User: The target is Co-chaperone DjlA N-terminal domain-containing protein.

Target sequence: MLNSEKIGNEFYQNLGKLFYAVAMADNNVRPIEIKRLRKYVRQHWLDIDEVEDEFHTDAAYQIEIVFDWLNGEEKYSEEYFKEFKEFYKEHPEKFTEPIKKLVVETAESIAKSFAGKNRSEMLAIFKLKQLFNH

Starting nanobody, numbered sequentially: QVQLQESGGGLVQPGGSLRLSCTASESIGRVLPNGWYRQISGKERELVARIMVTTGETDYSDSVKGRFTITRDNTKNTVYLQMNSLKRGDTAVYYCNAAIKVRNLIQDIWGQGTQVTVSS

In silico complex, binder last:
């Protein structure tokens, strides 16, 4: 029971790391990017949490909690993309095709949250798509 | 060890107000109080309110919207829950929730809880 909660929390925490890495790719996390992430958590990720979280503490909020913690404490974006990649490689069964699609859509929403296209954020999304194609 | 200091609970009449507070000790690591949950007797713990530390943006459960307000004082590392227009259905143990990073994982830590009882 407790182990199931920690496994579920770890999934969402690694999504938080990924989305932070995308937003921080140009060394500047903007308020609109945070607003976009929060929108996707509420509109999409909480539905998944209701299926998987036995404590009715919506574990999908961990996406935002981890993002917020990292944003307040600084950090390198590349380190957190690497941590996500390692988690994905260890747990590929958690990433069904619908989940992969939602992950990419969330990352793209974050990257499109400011005027003009950002090459660093687009590169991060490209790396993510390449990771999922293998 | 990290400790959360909760206060402000008690007995109140319907329509009354209470203010909960939760302050984190940072002696071991960075601890960020960011939310309040409650457990109504016989039910599972549920979200009441959350606040993002970096932006101040908030979330409320539908049952408390318009009546409860979460705020944070970053200089005191303290989160508050102002509870107005209290109803008998708000009777519960209220738990402060905080985040702490331990190695590669952000973990939840919880206060011991404070009882709020709404009764005439």
């Amino acid at each position: 029971m407790l182990n199931s909660e920690k496994i579920g929390n770890e999934f969402y925490q690694n999504l938080g790391k990924l989305f932070y890495a995308v937003a921080m790719a140009d060394n500047n996390v903007r308020p609109i990017e945070i607003k976009r992430l929060r929108k996707y958590v509420r509109q999409h990720w909480l539905d998944i949490d209701e299926v998987e979280d036995e404590f009715h503490t919506d574990a999908a909020y961990q996406i935002e909690i981890v993002f917020d913690w990292l944003n307040g404490e600084e950090k390198y974006s590349e380190e957190y993309f690497k941590e996500f990649k390692e988690f994905y490689k260890e747990h590929p069964e958690k990433f069904t095709e619908p989940i992969k699609k939602l992950v990419v859509e969330t990352a793209e929403s974050i990257a499109k949250s400011f005027a003009g296209k950002n090459r660093s954020e687009m590169l991060a999304i490209f790396k993510l798509k390449q990771l999922f194609n293998h | 060890q990290v400790q959360l200091q909760e206060s402000g609970g008690g007995l109140v009449q319907p329509g009354g107000s209470l203010r909960l507070s939760c302050t984190a000790s940072e002696s071991i690591g960075r601890v960020l109080p960011n939310g309040w949950y409650r457990q109504i007797s016989g039910k599972e713990r549920e979200l009441v309110a959350r606040i993002m530390v970096t932006t101040g943006e908030t979330d409320y459960s539908d049952s408390v919207k318009g009546r409860f307000t979460i705020t944070r004082d970053n200089t005191k590392n303290t989160v508050y829950l102002q509870m107005n227009s209290l109803k008998r259905g708000d009777t519960a143990v209220y738990y402060c929730n905080a985040a702490i990073k331990v190695r590669n994982l952000i973990q939840d830590i919880w206060g011991q809880g404070t009882q709020v009882t709404v009764s005439s």

Model: All structures and binding changes discussed here are computational predictions, not observations.

User: What does D59G, in the binder's CDR2, do?

Model: Predicted binding is weaker. Glycine removes a negative charge and loosens the backbone, but neither this variant nor the starting design has a reliable placement on the target, so contacts cannot explain the result.

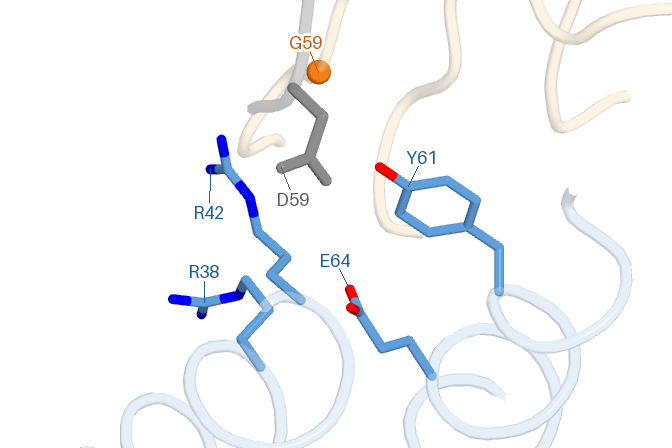
D59G near target R38, R42 and E64, with the old side chain gray, the new one orange and target residues blue. The close-ups each come from a single predicted structure, whose polar contacts are dashed; the description keeps to bonds found in a majority of the models.

User: And D59N together with N104K/L105K in CDR3?

Model: This variant ranks worse than the start. It removes an acid and adds lysines, making the binder more positive, but its placement is too uncertain to single out a cause.

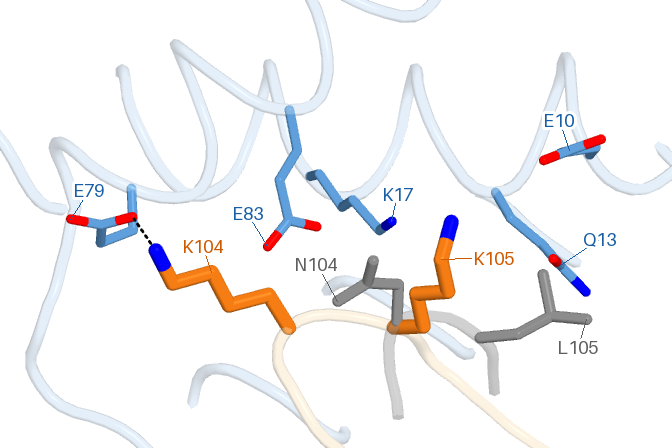
N104K/L105K near target E10, Q13 and K17.

User: What about R30K in CDR1?

Model: Computed binding is essentially unchanged. Lysine keeps the positive charge, and there is still no dependable interface to inspect.

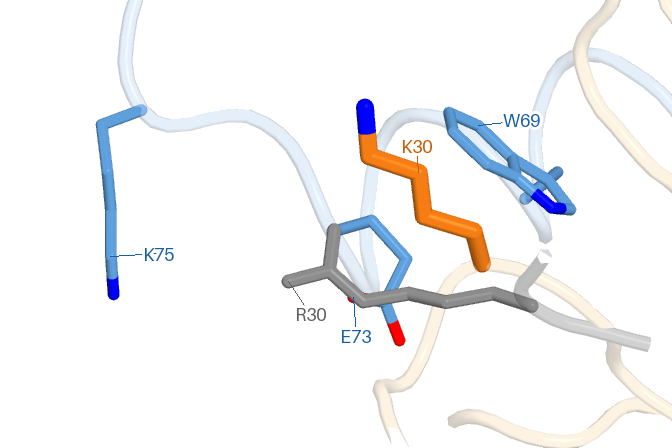
R30K beside target W69, E73 and K75.

User: How does L32A/M52G/I106L, spanning the three loops, fare?

Model: Predicted affinity rises sharply, making this the best design so far. A defined pose appears, with binder A32 against target W69 and binder G52 grazing target D68. Binder L106 nestles against the target's hydrophobic I65, V66 and W69, while its backbone hydrogen-bonds to Q13. The smaller side chains at 32 and 52 may let the loops approach more closely, though no substitution can be credited alone.

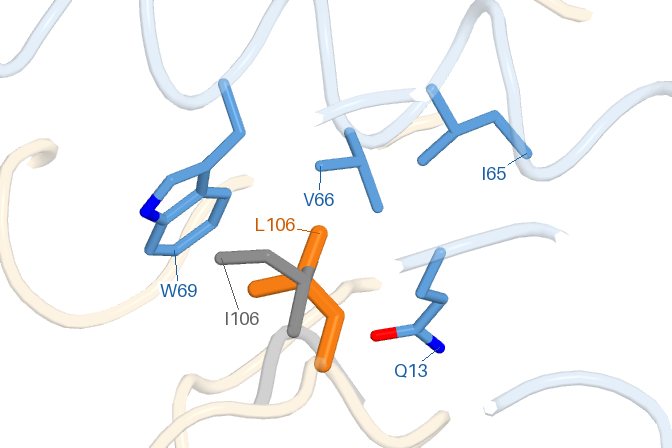
I106L among target Q13, I65, V66 and W69.

User: Building on that, what does Q107W in CDR3 do?

Model: The modelled interaction gets weaker. The glutamine only brushes target L2 and K6, whereas tryptophan rests against K6. The closer contact doesn't explain the loss, though a large ring may be poorly accommodated at this edge.

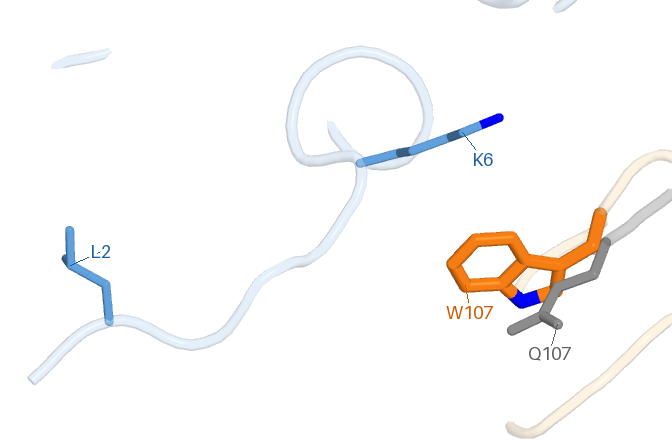
Q107W beside target L2 and K6.

User: What happens with E57R/D59W/I100L?

Model: Computed binding goes down steeply, and the pose becomes uncertain. In the best design so far, binder E57 forms a salt bridge with target R38, and binder D59 with R38 and R42, while binder I100 just skims target W69. Replacing both acids, one with a positive charge, probably spoils the match to this basic patch.

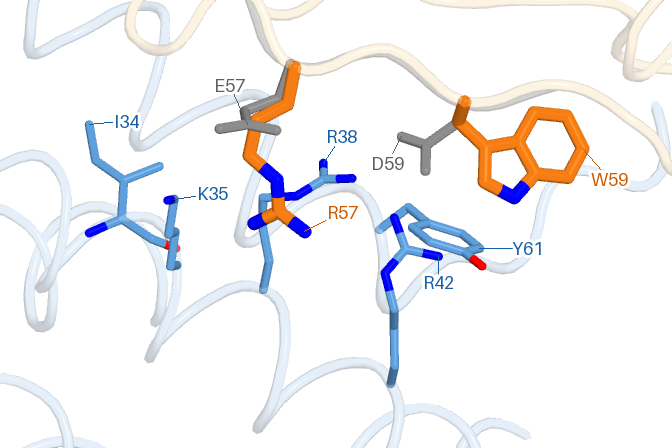
E57R/D59W overlaid on the earlier pose, near target R38, R42 and Y61.

User: And K101I alone, in CDR3?

Model: Predicted affinity falls sharply, and the binder has no clear placement. Binder K101 lies against target W69 and forms a salt bridge with E73, despite the like charge of nearby K75. Isoleucine is shorter, branched and uncharged, so the lysine's reach and charge both plausibly matter in this pose.

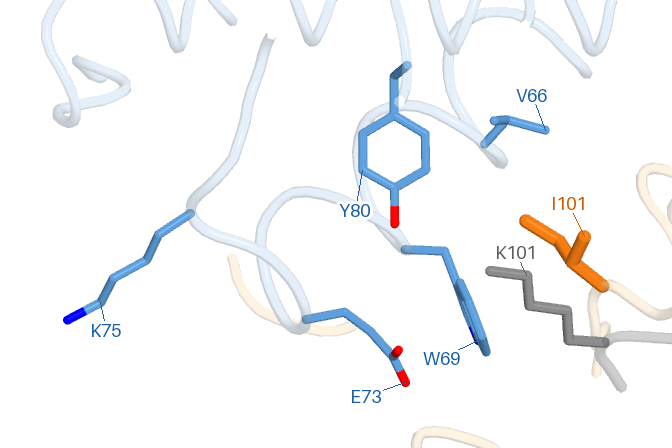
K101I near target W69, E73 and K75.

User: What does T54S in CDR2 change?

Model: Predicted binding is stronger, and this becomes the best design so far. Serine keeps the threonine's hydrogen bonds to target D68 and N71 while giving up its packing against N71. A close approach of like charges, binder R50 and target R42, also disappears. The hydroxyl seems to be the useful part, and dropping the methyl may ease the fit.

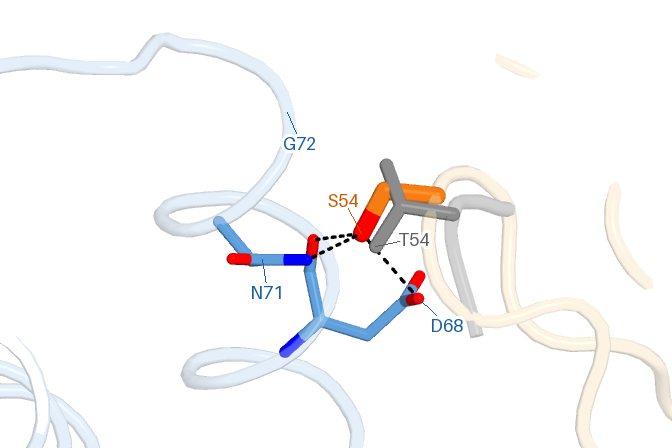
T54S beside target D68, N71 and G72.

User: How about N34M/A99P/D108Q?

Model: It ranks far worse, with no trustworthy pose. Beforehand, binder A99 sits against target W69, while binder N34 and D108 make no consistent contact with the target. Those contacts don't reveal which substitution is responsible.

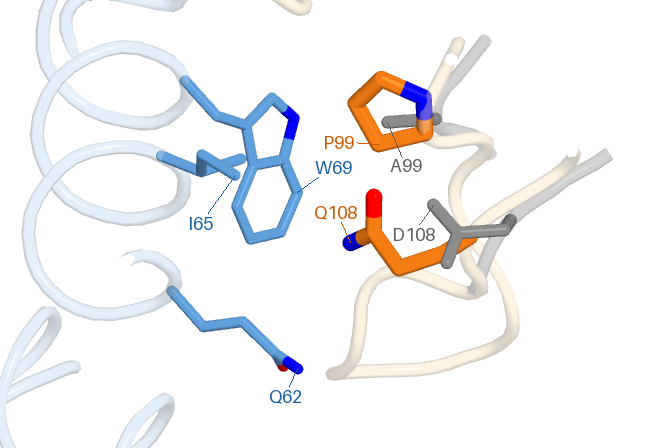
A99P and D108Q near target Q62, I65 and W69.

User: What is the result of R30F/R50V/T55S?

Model: The modelled interaction gets much weaker, and the pose is no longer defined. Binder R30 had lightly touched target W69, and binder R50 had leaned on I65. Binder T55 had hydrogen-bonded to D68 and rested against I34. Serine keeps a hydroxyl but offers less packing surface, and losing the arginines may also contribute.

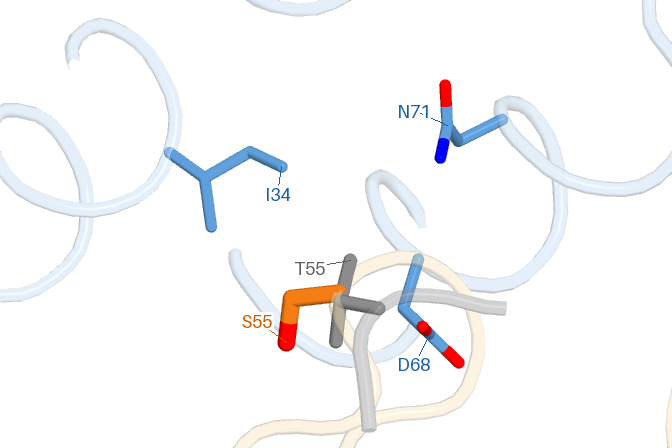
T55S overlaid on the earlier pose, near target I34, D68 and N71.

User: And S54E/A99G/L105Y?

Model: Computed binding drops a long way, leaving no reliable pose. Glutamate puts a negative charge where binder S54 hydrogen-bonds to target D68, a likely repulsion. Glycine also removes the methyl that meets target W69, and tyrosine adds bulk where binder L105 lies along target E10 and Q13.

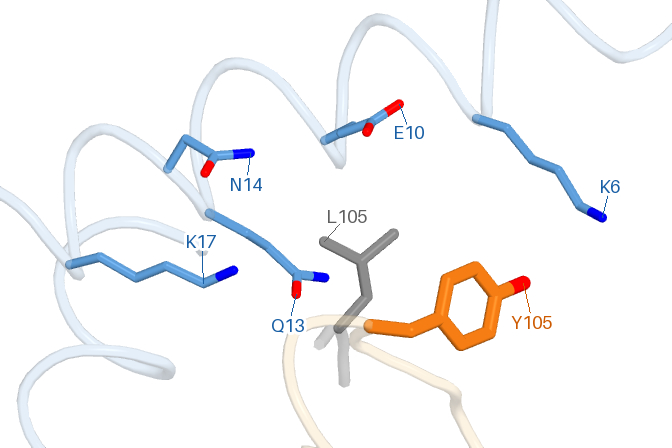
L105Y overlaid on the earlier pose, near target E10, Q13 and K17.

User: What about I28N/N34M/A99P?

Model: Predicted affinity rises, so this is now the best design so far. Binder M34 gains a hydrophobic contact with target I65, binder P99 stays against W69, and position 28 gives up its faint touch on W69. The pose shifts: binder R30 takes over from K101 as the salt-bridge partner of target E73, and binder V53 settles against D68.

N34M/A99P ranks far worse when accompanied by D108Q instead, so either I28N helps, D108Q hurts, or both.

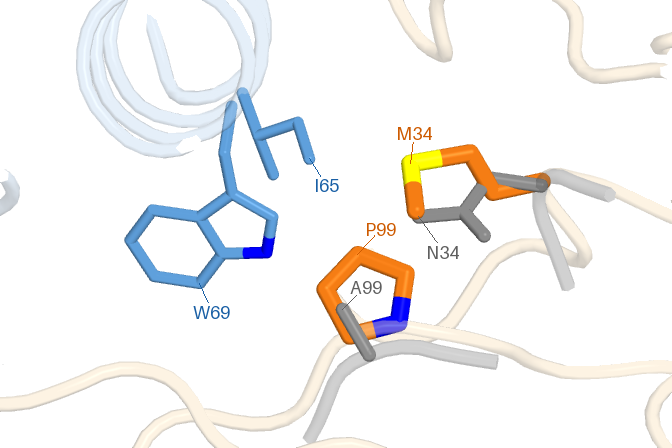
N34M and A99P beside target I65 and W69.

User: From there, how does R30Y/T55F/L106N do?

Model: Predicted binding is much weaker, and the placement is unresolved. Tyrosine cannot keep binder R30's salt bridge to target E73, phenylalanine lacks binder T55's hydroxyl for D68, and asparagine puts a polar group where binder L106 meets V66 and W69. Any of these could account for the loss.

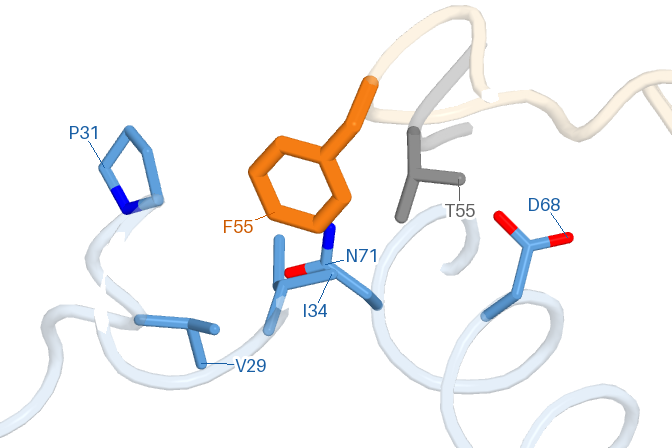
T55F overlaid on the earlier pose, near target I34, D68 and N71.

User: What does P99F/L106I/D108Q, all in CDR3, do?

Model: This variant ranks far worse, although it keeps a defined pose. Binder F99 reaches target I65 as well as W69, binder I106 keeps the leucine's contacts, and binder Q108 grazes target F55 and Q62. Binder K101 gains a hydrogen bond to target Y80. However, binder R30 loses its salt bridge to E73, and binder V53 and T55 no longer press against D68. Gains around CDR3 may come at the expense of the other loops.

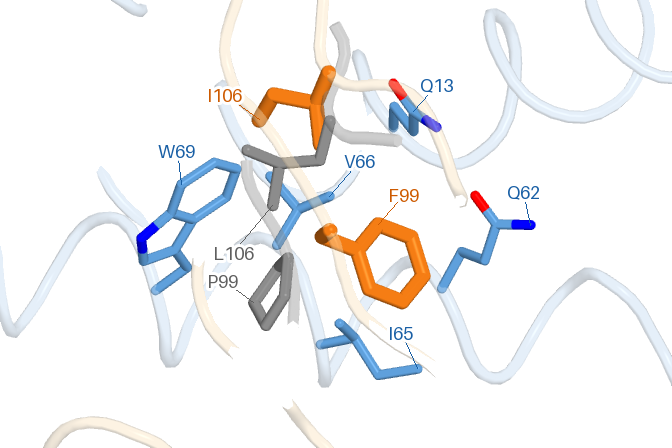
P99F and L106I near target I65, V66 and W69.

User: And G52N/S54V/K101R?

Model: Predicted affinity falls steeply, with no credible pose. Asparagine adds bulk where binder G52 skirts target D68, and valine removes the serine hydroxyl from the hydrogen-bonding site at D68 and N71. Arginine keeps the charge at binder 101 but changes the shape presented to W69. Their effects can't be separated.

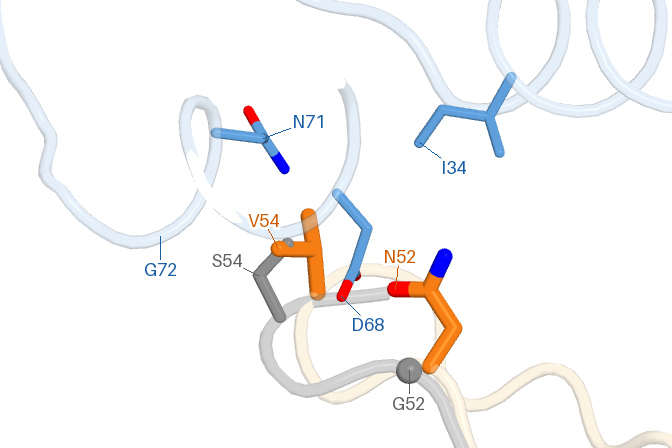
G52N/S54V overlaid on the earlier pose, near target D68, N71 and G72.

User: How does G52P/D59P/L105F compare?

Model: Computed binding goes far down, and the binder's position becomes unclear. The prolines may distort CDR2 near target D68, and D59P removes the acid that pairs with target R38 and R42. Phenylalanine also enlarges the side chain facing target E10 and Q13.

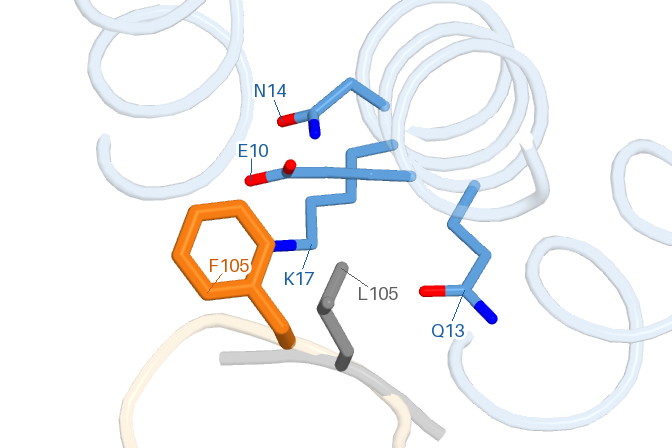
L105F near target E10, Q13 and K17.

User: What about N28T/E57D/L106I?

Model: The modelled interaction weakens greatly, and no firm pose remains. Binder N28 has no lasting target contact to lose. The shorter aspartate at 57 may struggle to reach target R38, and isoleucine branches differently from leucine against V66 and W69. The contacts don't establish why such modest changes cost so much.

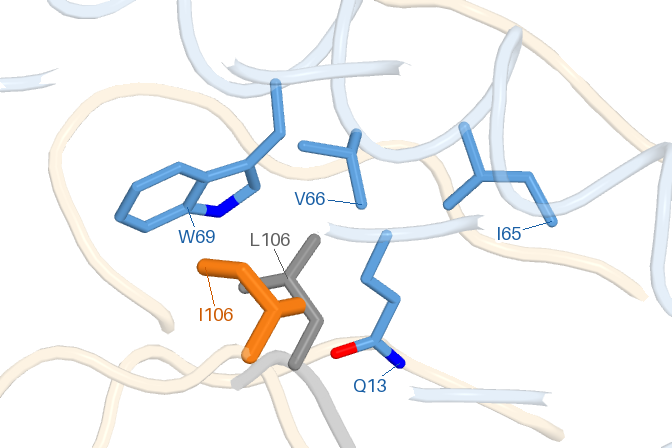
L106I among target Q13, V66 and W69.

User: And G52N/E57M/K101I?

Model: Predicted binding is far weaker, again without a dependable pose. Methionine cannot form binder E57's salt bridge with target R38, and asparagine may crowd target D68. K101I, which replaces a lysine lying on target W69, is damaging alone in the earlier pose and may be here too.

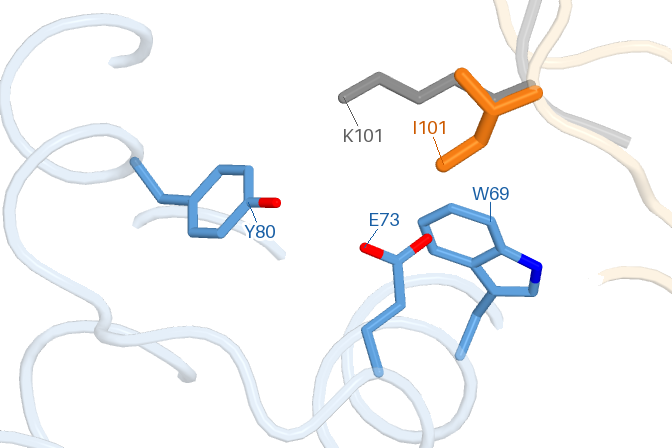
K101I overlaid on the earlier pose, near target W69, E73 and Y80.

User: Which design is best overall?

Model: It is the one carrying I28N/L32A/N34M/M52G/T54S/A99P/I106L, which ranks far better than the start and has a confidently predicted interface.

Its sequence: QVQLQESGGGLVQPGGSLRLSCTASESNGRVAPMGWYRQISGKERELVARIGVSTGETDYSDSVKGRFTITRDNTKNTVYLQMNSLKRGDTAVYYCNAPIKVRNLLQDIWGQGTQVTVSS

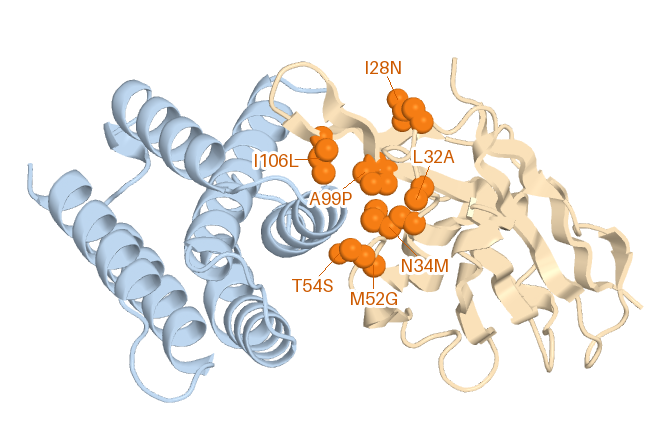
The final complex, with the target pale blue, the binder pale orange and side chains that differ from the start as orange spheres.

User: What does this target want from a binder?

Model: The predictions favor nonpolar contact with target I65, V66 and W69, supplied by binder M34, V53, P99, L106 and the long side chain of K101. Beside that patch, target D68 and N71 suit small hydroxyl-bearing residues, with serine at binder 54 and threonine at 55, next to a glycine at 52.

Complementary charges flank this core: binder E57 and D59 face target R38 and R42, and a positive residue, here R30, meets target E73. At the edge, binder L105 lies along target E10 and Q13, while the backbones of binder N104 and L106 hydrogen-bond to K17 and Q13.

The predictions disfavor isoleucine at binder 101 and tryptophan at 107. They also argue against removing the CDR2 acids, enlarging residues 52, 54 or 55, or replacing L106, although that evidence comes mostly from combined substitutions.